Scientist: One arginine stands out on the surface of this target, the NTF2 fold immunity protein domain-containing protein from Marinomonas primoryensis. It ends a helix just where a loop begins, and a nanobody crowds around it. Both chains are numbered straight through from their first residue, not by an antibody scheme.
Target: MPKEEQHITRKMQYYLFQGIYSEYEEKTKELTTKADVCKKYLGGNKIHWNALPENVKEVLIDLTYRGDYTGSDDTRGNTRKVIVPSVYKDQQEGLKGDRSDFYRVMKNERLWKIKFGIDDNLHEKRTEKLE
Starting nanobody: QVQLVESGGGLVQAGDSLRLSCAASGRWSSFNRMGWFRQAPGKERERVASINTILEKIDYADSVKGRFTISRDNAKRTLYLQMNTLKPEDTAVYYCAALYRGRRIYWGQGTQVTVSS

In silico complex, binder last:
């Protein structure tokens, strides 16, 4: 989406600090489907990014944007270790919505609040988006 | 909880170098953007350098390009600003700032940098 060049609003200043949505999507695709990720979490099996449902992509992108789609650089642990296999399973088995394994992972409040230390309403909004 | 603490400021002469540090507490991966800002007496706070830690992109104010370098040490959970070829106009209180989980901006208390001619 092009931004107006003549006016930089407070929202646009914040957005320039944040980066562009398409760059976050490309980063999320890398974190989900790149060969080293597939080897590490899926035994070399692959996730096909373009075939993922849009709501699944949007939740994965939000996780990336917020720094919650991690590989293990702090004490909250490695969220991709549980997310990537769940997304793969859903793609293989055709699981969608509240029947998906990804939904089950995201709805697991104990996992997110205790293991990952993420205790806010963003988690609830993410699960709602997957319904 | 989330806290940013700057150190490394001081009094130096023009042409000298200084390295500022910003120690961060909280979930390191959740600092989505980090940066250095400065405020000289009587002026508004301005951006000096920033990094998008997710996209790994760095941006500098024109006045410091080629002289200042922003970097991170993930193991030490520390953001740095290497300031070379300091000028009197670089005199300011320098602040570390970060966007946490894409929601809230946290600021450090600031560290004074004074560059004498």
């Amino acid at each position: 989406m092009p931004k107006e060049e003549q006016h930089i609003t407070r929202k646009m200043q914040y957005y320039l600090f944040q980066g562009i949505y398409s760059e976050y999507e490309e980063k999320t695709k890398e974190l989900t489907t790149k060969a080293d990720v597939c080897k590490k979490y899926l035994g070399g099996n692959k996730i096909h990014w373009n075939a993922l449902p849009e709501n699944v992509k949007e939740v994965l992108i939000d996780l990336t944007y917020r720094g919650d789609y991690t590989g293990s650089d702090d004490t909250r642990g490695n969220t991709r270790k549980v997310i990537v296999p769940s997304v793969y399973k859903d793609q293989q088995e055709g699981l969608k919505g509240d029947r998906s394994d990804f939904y089950r992972v995201m709805k697991n409040e104990r996992l997110w609040k205790i293991k990952f230390g993420i205790d806010d309403n963003l988690h609830e909004k993410r699960t709602e988006k997957l319904e | 909880q989330v806290q940013l603490v700057e150190s490394g400021g001081g009094l130096v002469q023009a042409g000298d170098s200084l390295r500022l540090s910003c120690a961060a507490s909280g979930r390191w991966s959740s600092f989505n953007r980090m940066g250095w800002f400065r405020q000289a007496p009587g002026k508004e706070r301005e951006r000096v350098a920033s990094i998008n830690t997710i996209l790994e992109k760095i941006d500098y104010a024109d006045s410091v390009k080629g002289r200042f370098t922003i970097s991170r040490d993930n193991a030490k959970r520390t953001l740095y600003l290497q300031m070379n070829t300091l000028k009197p106009e670089d005199t300011a209180v320098y602040y570390c700032a970060a966007l946490y989980r894409g929601r809230r901006i946290y600021w450090g208390q600031g560290t004074q940098v004074t560059v004498s001619s």
Which arginine is it, and what surrounds it?

Colleague: It is the target's R66, followed by loop residues G67 and D68. In the starting binder, N32 from CDR1 and R101, G102 and R103 from CDR3 all lie close to it, while CDR2 covers a helix carrying the target's E23 and Y24. All of this is computed, poses and outcomes alike: nobody has made or tested any of these binders, so whether they really bind is unknown.

Scientist: The starting binder is the parent, then. Is I54H, in CDR2, a favourable change for binding?

Colleague: No, it is predicted to be unfavourable. In the parent, I54 lies against the target's Y24, T64 and Y65. With histidine there, the model no longer settles on a dependable complex. I infer that a more polar ring is a poor substitute for a greasy side chain at this spot. The parent stays.

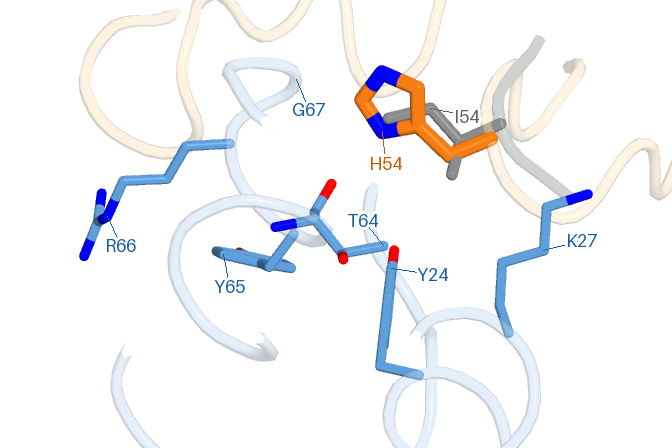
Close-up of I54H, with the old side chain in gray, the new one in orange and target residues Y24, K27, T64, Y65, R66 and G67 in blue. Only one of the repeated predictions is pictured each time, with dashes for its possible hydrogen bonds; the description keeps to bonds found in a majority of the models.

Scientist: With the G102R mutant, in CDR3, does the binder become less sticky toward the target?

Colleague: Yes, less sticky, by prediction. G102 has no side chain, and its backbone hydrogen-bonds to the target's R66. The arginine mutant gives no reliable pose. Probably a long side chain doesn't fit where there was none. The parent is unchanged.

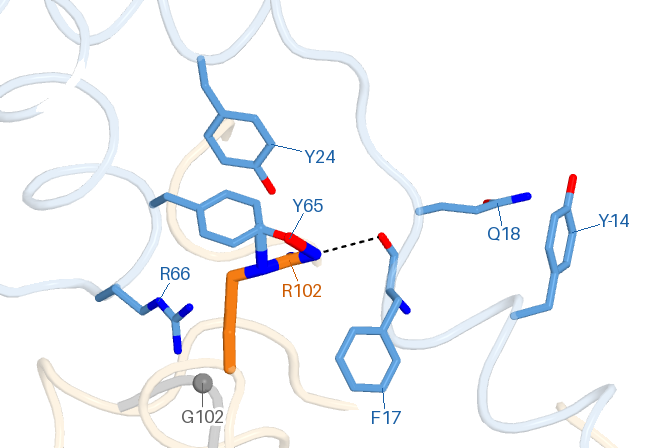
Close-up of G102R with target residues Y14, F17, Q18, Y24, Y65 and R66.

Scientist: Predict the outcome of S29L+G102F on complex formation.

Colleague: Complex formation is predicted to be disfavoured. In the parent, the S29 side chain hydrogen-bonds to the backbone of the target's G67, and G102 makes its backbone bond to R66. Neither contact can be read with any trust in the mutant. Leucine cannot make a side-chain hydrogen bond and phenylalanine is bulky, so either edit could be at fault; the pair doesn't say which. The parent stays.

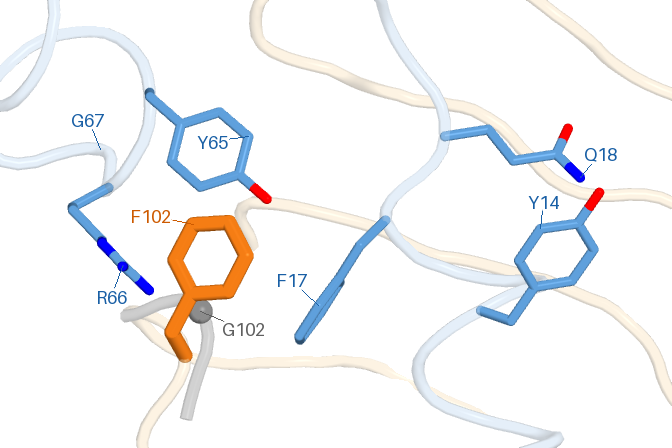
Close-up of G102F with target residues Y14, F17, Q18, Y65, R66 and G67.

Scientist: What is the effect of N52Q on binding?

Colleague: Negative, according to the prediction. N52, in CDR2, hydrogen-bonds to the target's Y24. Glutamine carries the same amide on a longer arm, yet the complex loses its well-defined pose. I suspect the extra length misplaces the amide. The edit is dropped.

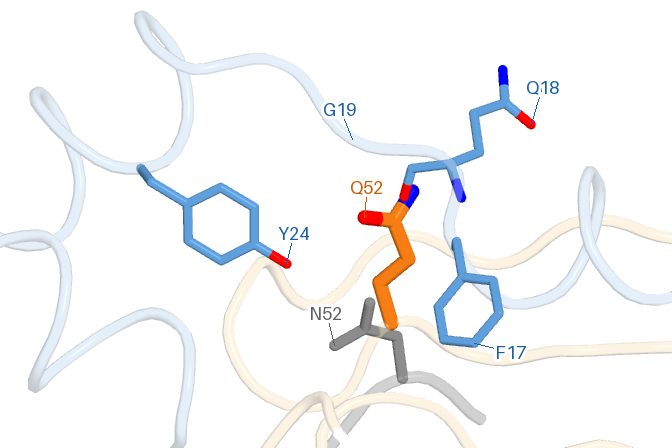
Close-up of N52Q with target residues F17, Q18, G19 and Y24.

Scientist: Does R101T, in CDR3, raise binding?

Colleague: It does, by prediction, and plainly. That is surprising, because R101 forms salt bridges with the target's D68 and D120 and a backbone hydrogen bond to R66, though it also sits near the like-charged R126. T101 merely rests against the target's R76. The whole pose shifts, and the contacts at this residue don't explain the gain. R101T is carried forward, so the parent now has T101.

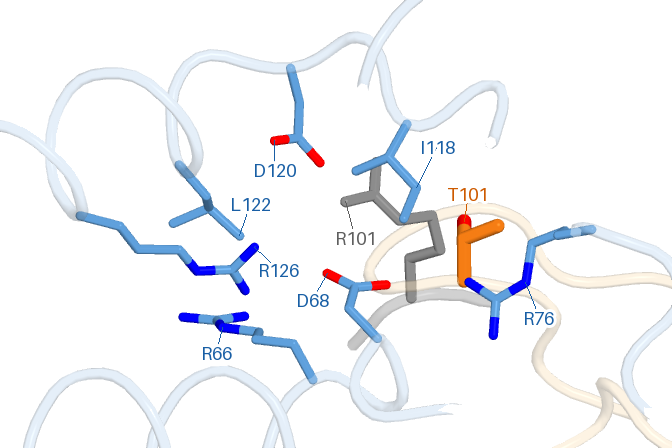
Close-up of R101T with target residues R66, D68, R76, I118, D120, L122 and R126.

Scientist: On that new parent, is R33I+I105L favourable?

Colleague: No, strongly unfavourable by prediction. In CDR1, R33 lies along the target's L16 and F17 and hydrogen-bonds to Y24 and to the backbone of Y65. In CDR3, I105 pairs backbone to backbone with the target's Q6. The mutant has no trustworthy pose. Isoleucine cannot supply arginine's hydrogen bonds, which may be the problem, but two edits arrive together here. Neither is kept.

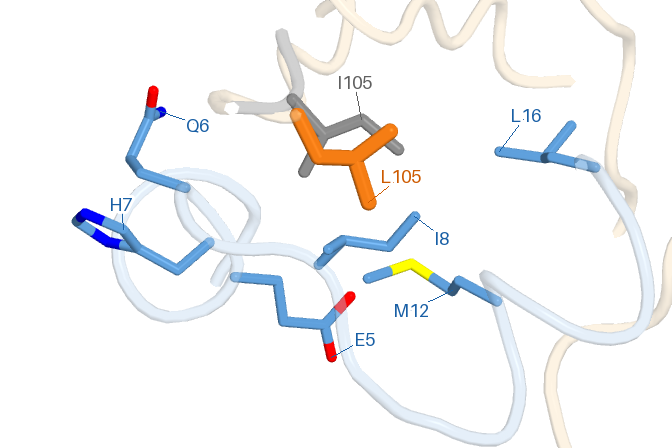
Close-up of I105L, the mutant laid onto the earlier design's pose, with target residues E5, Q6, H7, I8, M12 and L16.

Scientist: Does I54T+G102L make the binder less sticky?

Colleague: Yes, much less sticky in the prediction. The parent's I54 rests on the target's Y24 and T64, while G102 only grazes I8, F17 and R66. No firm pose survives the double edit. Threonine offers less greasy surface and leucine adds bulk at the glycine; either could hurt, and the shares can't be separated. The parent stands.

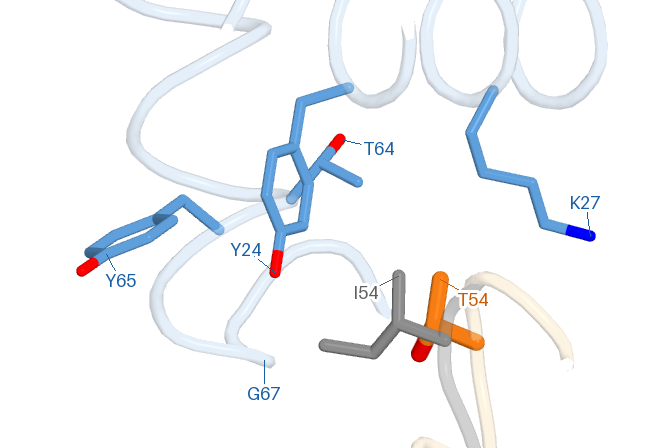
Close-up of I54T, the mutant laid onto the earlier design's pose, with target residues Y24, K27, T64, Y65 and G67.

Scientist: Predict what S30D+N32T, both in CDR1, does to complex formation.

Colleague: Complex formation is predicted to be strongly disfavoured. S30 hydrogen-bonds to the target's D74 and T75, and N32 lightly brushes R66 and G67. The mutant's pose is too uncertain to read. One plausible cost is the new negative charge of D30 beside the target's D74, but N32T changes at the same time. The parent keeps S30 and N32.

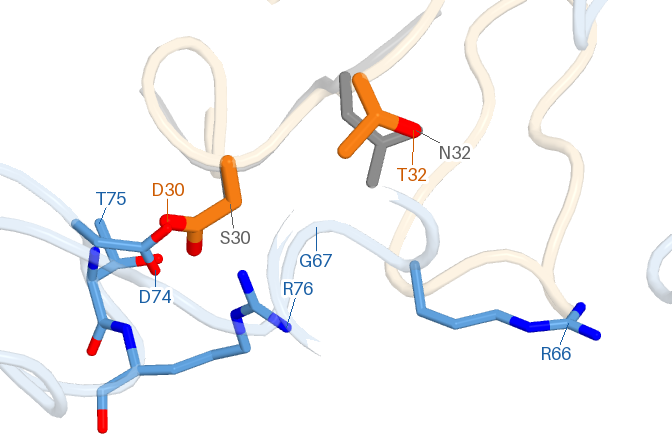
Close-up of S30D+N32T, the mutant laid onto the earlier design's pose, with target residues R66, G67, D74, T75 and R76.

Scientist: The effect of R103E+I105L, both in CDR3?

Colleague: Positive, as predicted, and plainly so. Residue 103 keeps its backbone pairing with the target's I8, and E103 adds a salt bridge to R66, where opposite charges should attract. L105 keeps the backbone pairing with Q6 and now also reaches I8 and F17. Either edit could be behind the gain. Both are carried forward, so the parent has T101, E103 and L105.

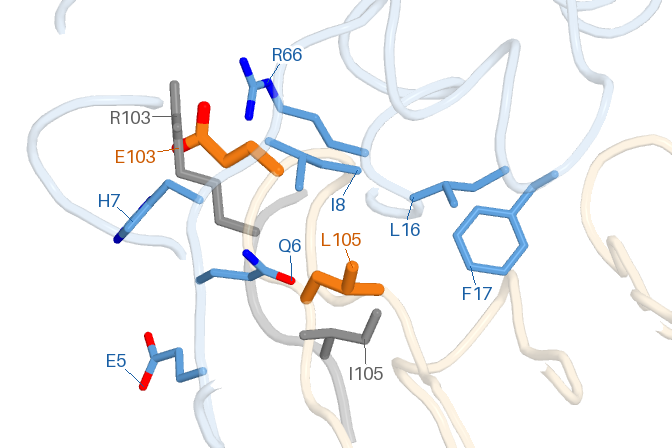
Close-up of R103E+I105L with target residues E5, Q6, H7, I8, L16, F17 and R66.

Scientist: Does L99I, also in CDR3, raise binding?

Colleague: It doesn't; the prediction is a sharp drop. L99 touches the target's I8, Q13 and F17, whereas I99 touches L16 and F17. The pose shifts, and E103 loses its backbone pairing with I8. Both side chains are equally greasy, so I infer that leucine's shape matters. The parent keeps L99.

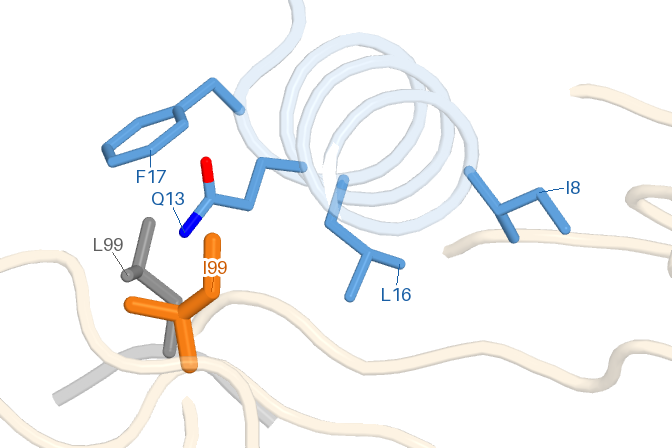
Close-up of L99I with target residues I8, Q13, L16 and F17.

Scientist: Is N32L favourable?

Colleague: No, it is predicted to be highly unfavourable. N32 makes only light contact with the target's R66 and G67, and L32 leaves no pose worth trusting. Such slight contacts don't explain so large a loss. The parent keeps its asparagine.

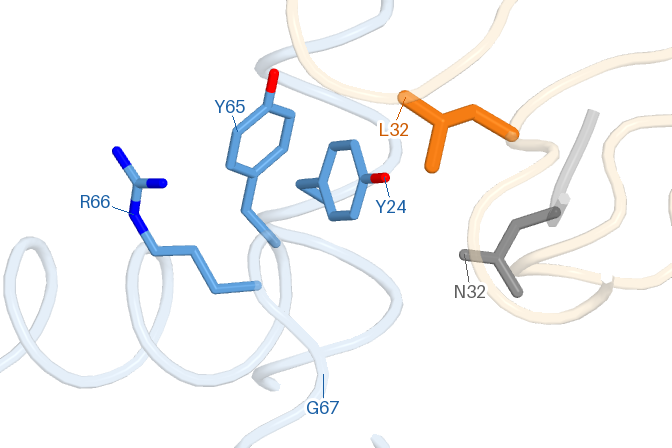
Close-up of N32L with target residues Y24, Y65, R66 and G67.

Scientist: Does R33K+K57Y leave the binder less sticky?

Colleague: Yes, far less sticky by prediction, even though many contacts remain. K33 still hydrogen-bonds to the target's Y24 and the backbone of Y65, and gains a bond to Q13, but no longer lies against Y65. In CDR2, K57 gives up its salt bridge with the target's E23; Y57 offers a hydrogen bond instead. Losing that charge pairing may contribute, but the two edits are not separated. The parent stays.

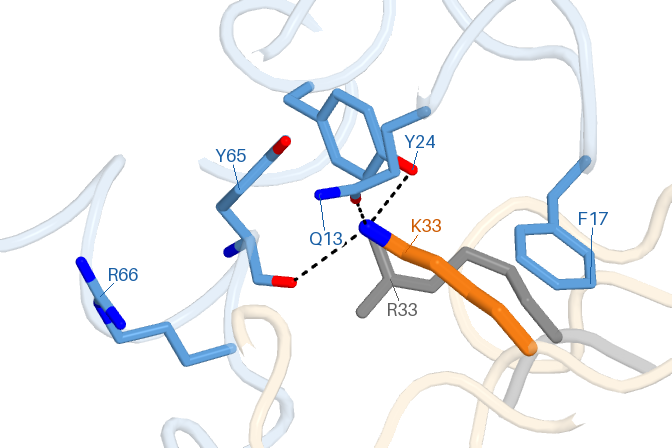
Close-up of R33K with target residues Q13, F17, Y24, Y65 and R66.

Scientist: And R33I alone: predict its outcome on complex formation.

Colleague: Complex formation is predicted to be strongly disfavoured. R33 touches the target's Q13, F17 and Y65 and hydrogen-bonds to Y24 and the backbone of Y65. I33 keeps only F17. The likely reason is simple: isoleucine is greasy enough for F17 but cannot hydrogen-bond through its side chain. So this edit is costly by itself, and R33 stays in the parent.

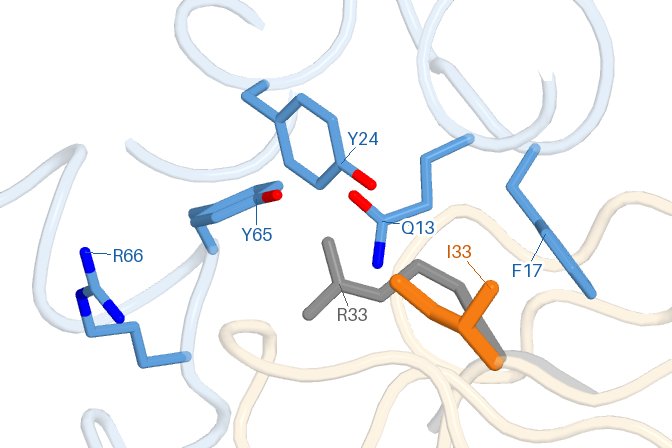
Close-up of R33I with target residues Q13, F17, Y24, Y65 and R66.

Scientist: What is the effect of T101R?

Colleague: Positive, by prediction, and plainly. T101 has a backbone hydrogen bond to the target's R66 and touches L122. R101 keeps the bond and adds salt bridges to D68 and D120, despite the nearby R126. Opposite charges probably help. Yet arginine makes these same contacts in the starting binder, where threonine is predicted to do better, so the value of this residue seems to depend on its surroundings. The parent now has R101, E103 and L105.

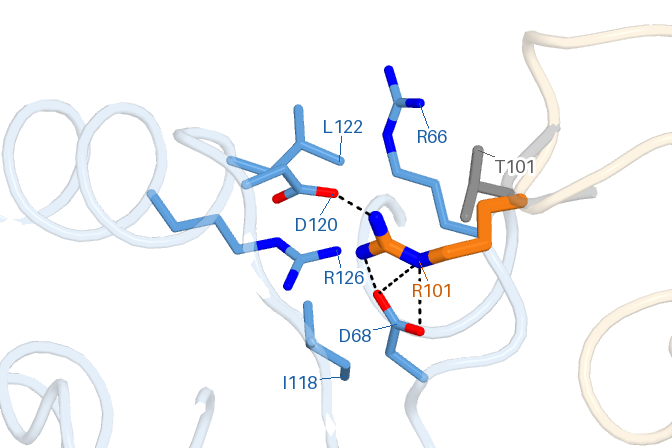
Close-up of T101R with target residues R66, D68, I118, D120, L122 and R126.

Scientist: Does Y106I, at the end of CDR3, raise binding?

Colleague: It doesn't; it is predicted to lower it. Y106 lies against the target's E5 and hydrogen-bonds to it, while I106 has no lasting contact with the target. The missing hydroxyl group is a reasonable suspect. The parent keeps Y106.

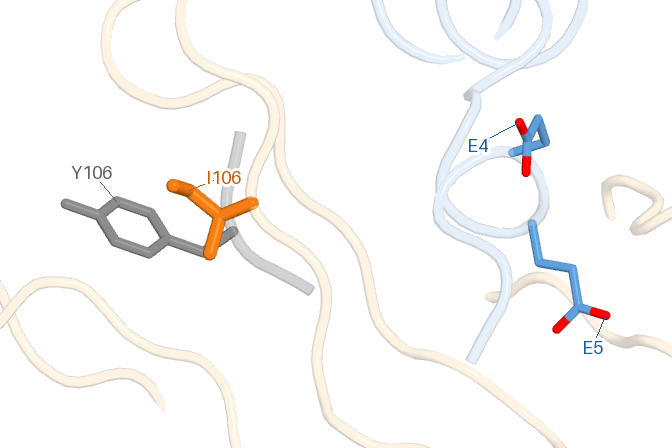
Close-up of Y106I with target residues E4 and E5.

Scientist: Is R33K favourable without the edit at 57?

Colleague: No, it is predicted to be unfavourable. K33 keeps its hydrogen bonds to the target's Y24 and the backbone of Y65 and gains one to Q13, but its packing against Y65 is gone, as is the bond between Y106 and E5. Charge alone seems not to be enough; arginine's larger head group may cover the surface better. R33 remains.

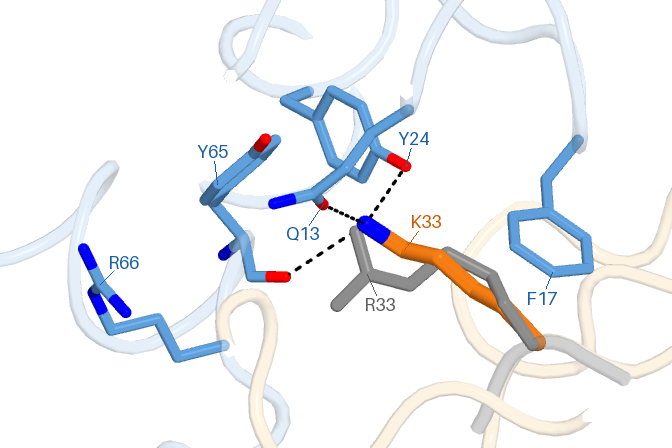
Close-up of R33K with target residues Q13, F17, Y24, Y65 and R66.

Scientist: Does N52H+R101K make the binder less sticky?

Colleague: Yes, much less sticky by prediction. N52 hydrogen-bonds to the target's Y24 and the backbone of Q18; R101 holds D68 and D120. The mutant's pose can't be relied on. Lysine keeps the positive charge, so I lean towards the lost asparagine, but nothing here isolates it. The parent is unchanged.

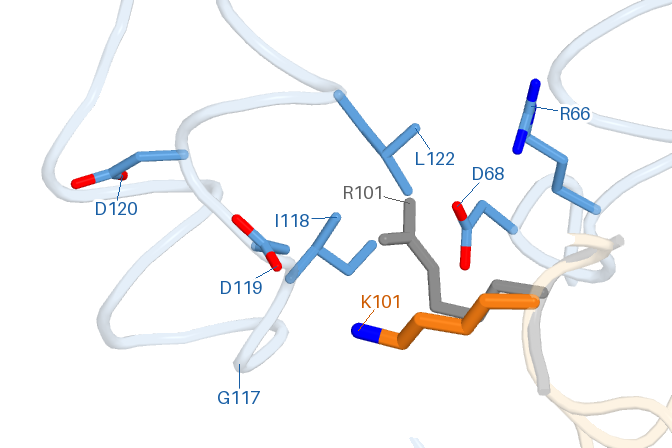
Close-up of R101K with target residues R66, D68, G117, I118, D119, D120 and L122.

Scientist: Predict the outcome of L105I on complex formation.

Colleague: It is predicted to leave complex formation essentially unaffected. I105 keeps the backbone pairing with the target's Q6 and the contacts with Q6, I8 and F17. The two side chains are similar in size and greasiness, which probably explains the tie. It also suggests that E103 matters more than L105 to the gain they bring together. The parent keeps L105.

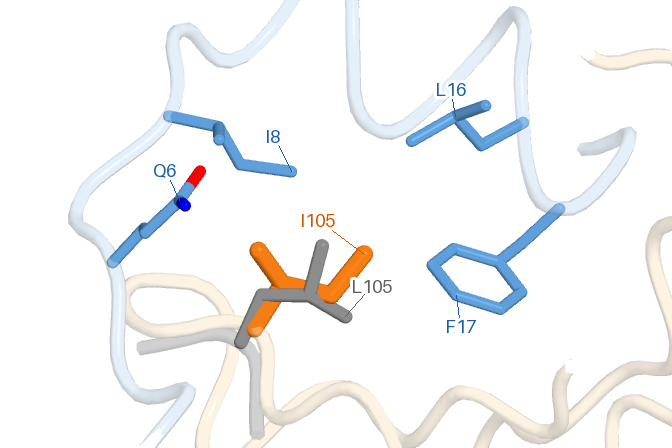
Close-up of L105I with target residues Q6, I8, L16 and F17.

Scientist: Which design is the overall best, and how does it differ from the start?

Colleague: The parent as it now stands, predicted to be far better than the starting binder. Its net changes are R103E and I105L, since residue 101 is arginine again.
Best design: QVQLVESGGGLVQAGDSLRLSCAASGRWSSFNRMGWFRQAPGKERERVASINTILEKIDYADSVKGRFTISRDNAKRTLYLQMNTLKPEDTAVYYCAALYRGERLYWGQGTQVTVSS

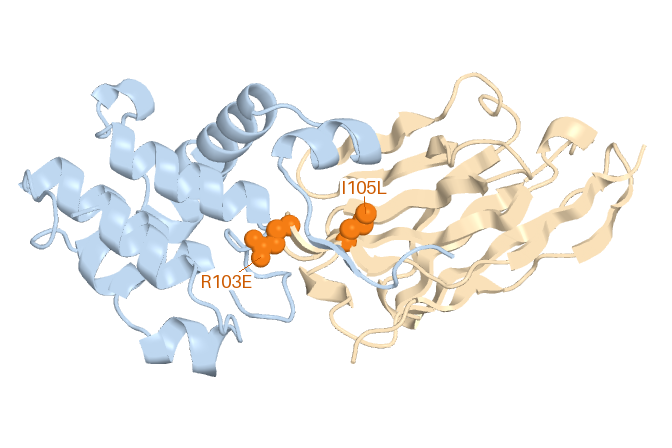
The whole final complex, target in pale blue and binder in pale orange, with the side chains that differ from the start as orange spheres.

Scientist: So what does this target want from a binder?

Colleague: The predictions favor arginine at 33, to lie along the target's F17 and Y65 while hydrogen-bonding to Y24; lysine and isoleucine both fall short alone. They favor leucine at 99, against I8, Q13 and F17, and tyrosine at 106, beside E5. In CDR2 they favor asparagine at 52 and a greasy side chain at 54, where histidine loses alone and threonine loses alongside another edit.

Near the target's R66, an acid at 103 looks valuable, though it is never tested apart from L105. At 105, leucine and isoleucine serve about equally. Arginine at 101 suits D68 and D120 in the final setting, but not in every setting. Keep glycine at 102: arginine loses there alone, and phenylalanine and leucine lose in pairs. Keep asparagine at 32 too, even though its contacts don't show why. What to avoid, then, is bulk at 102, greasy replacements for hydrogen-bonding side chains, and the assumption that a similar residue will do the same job.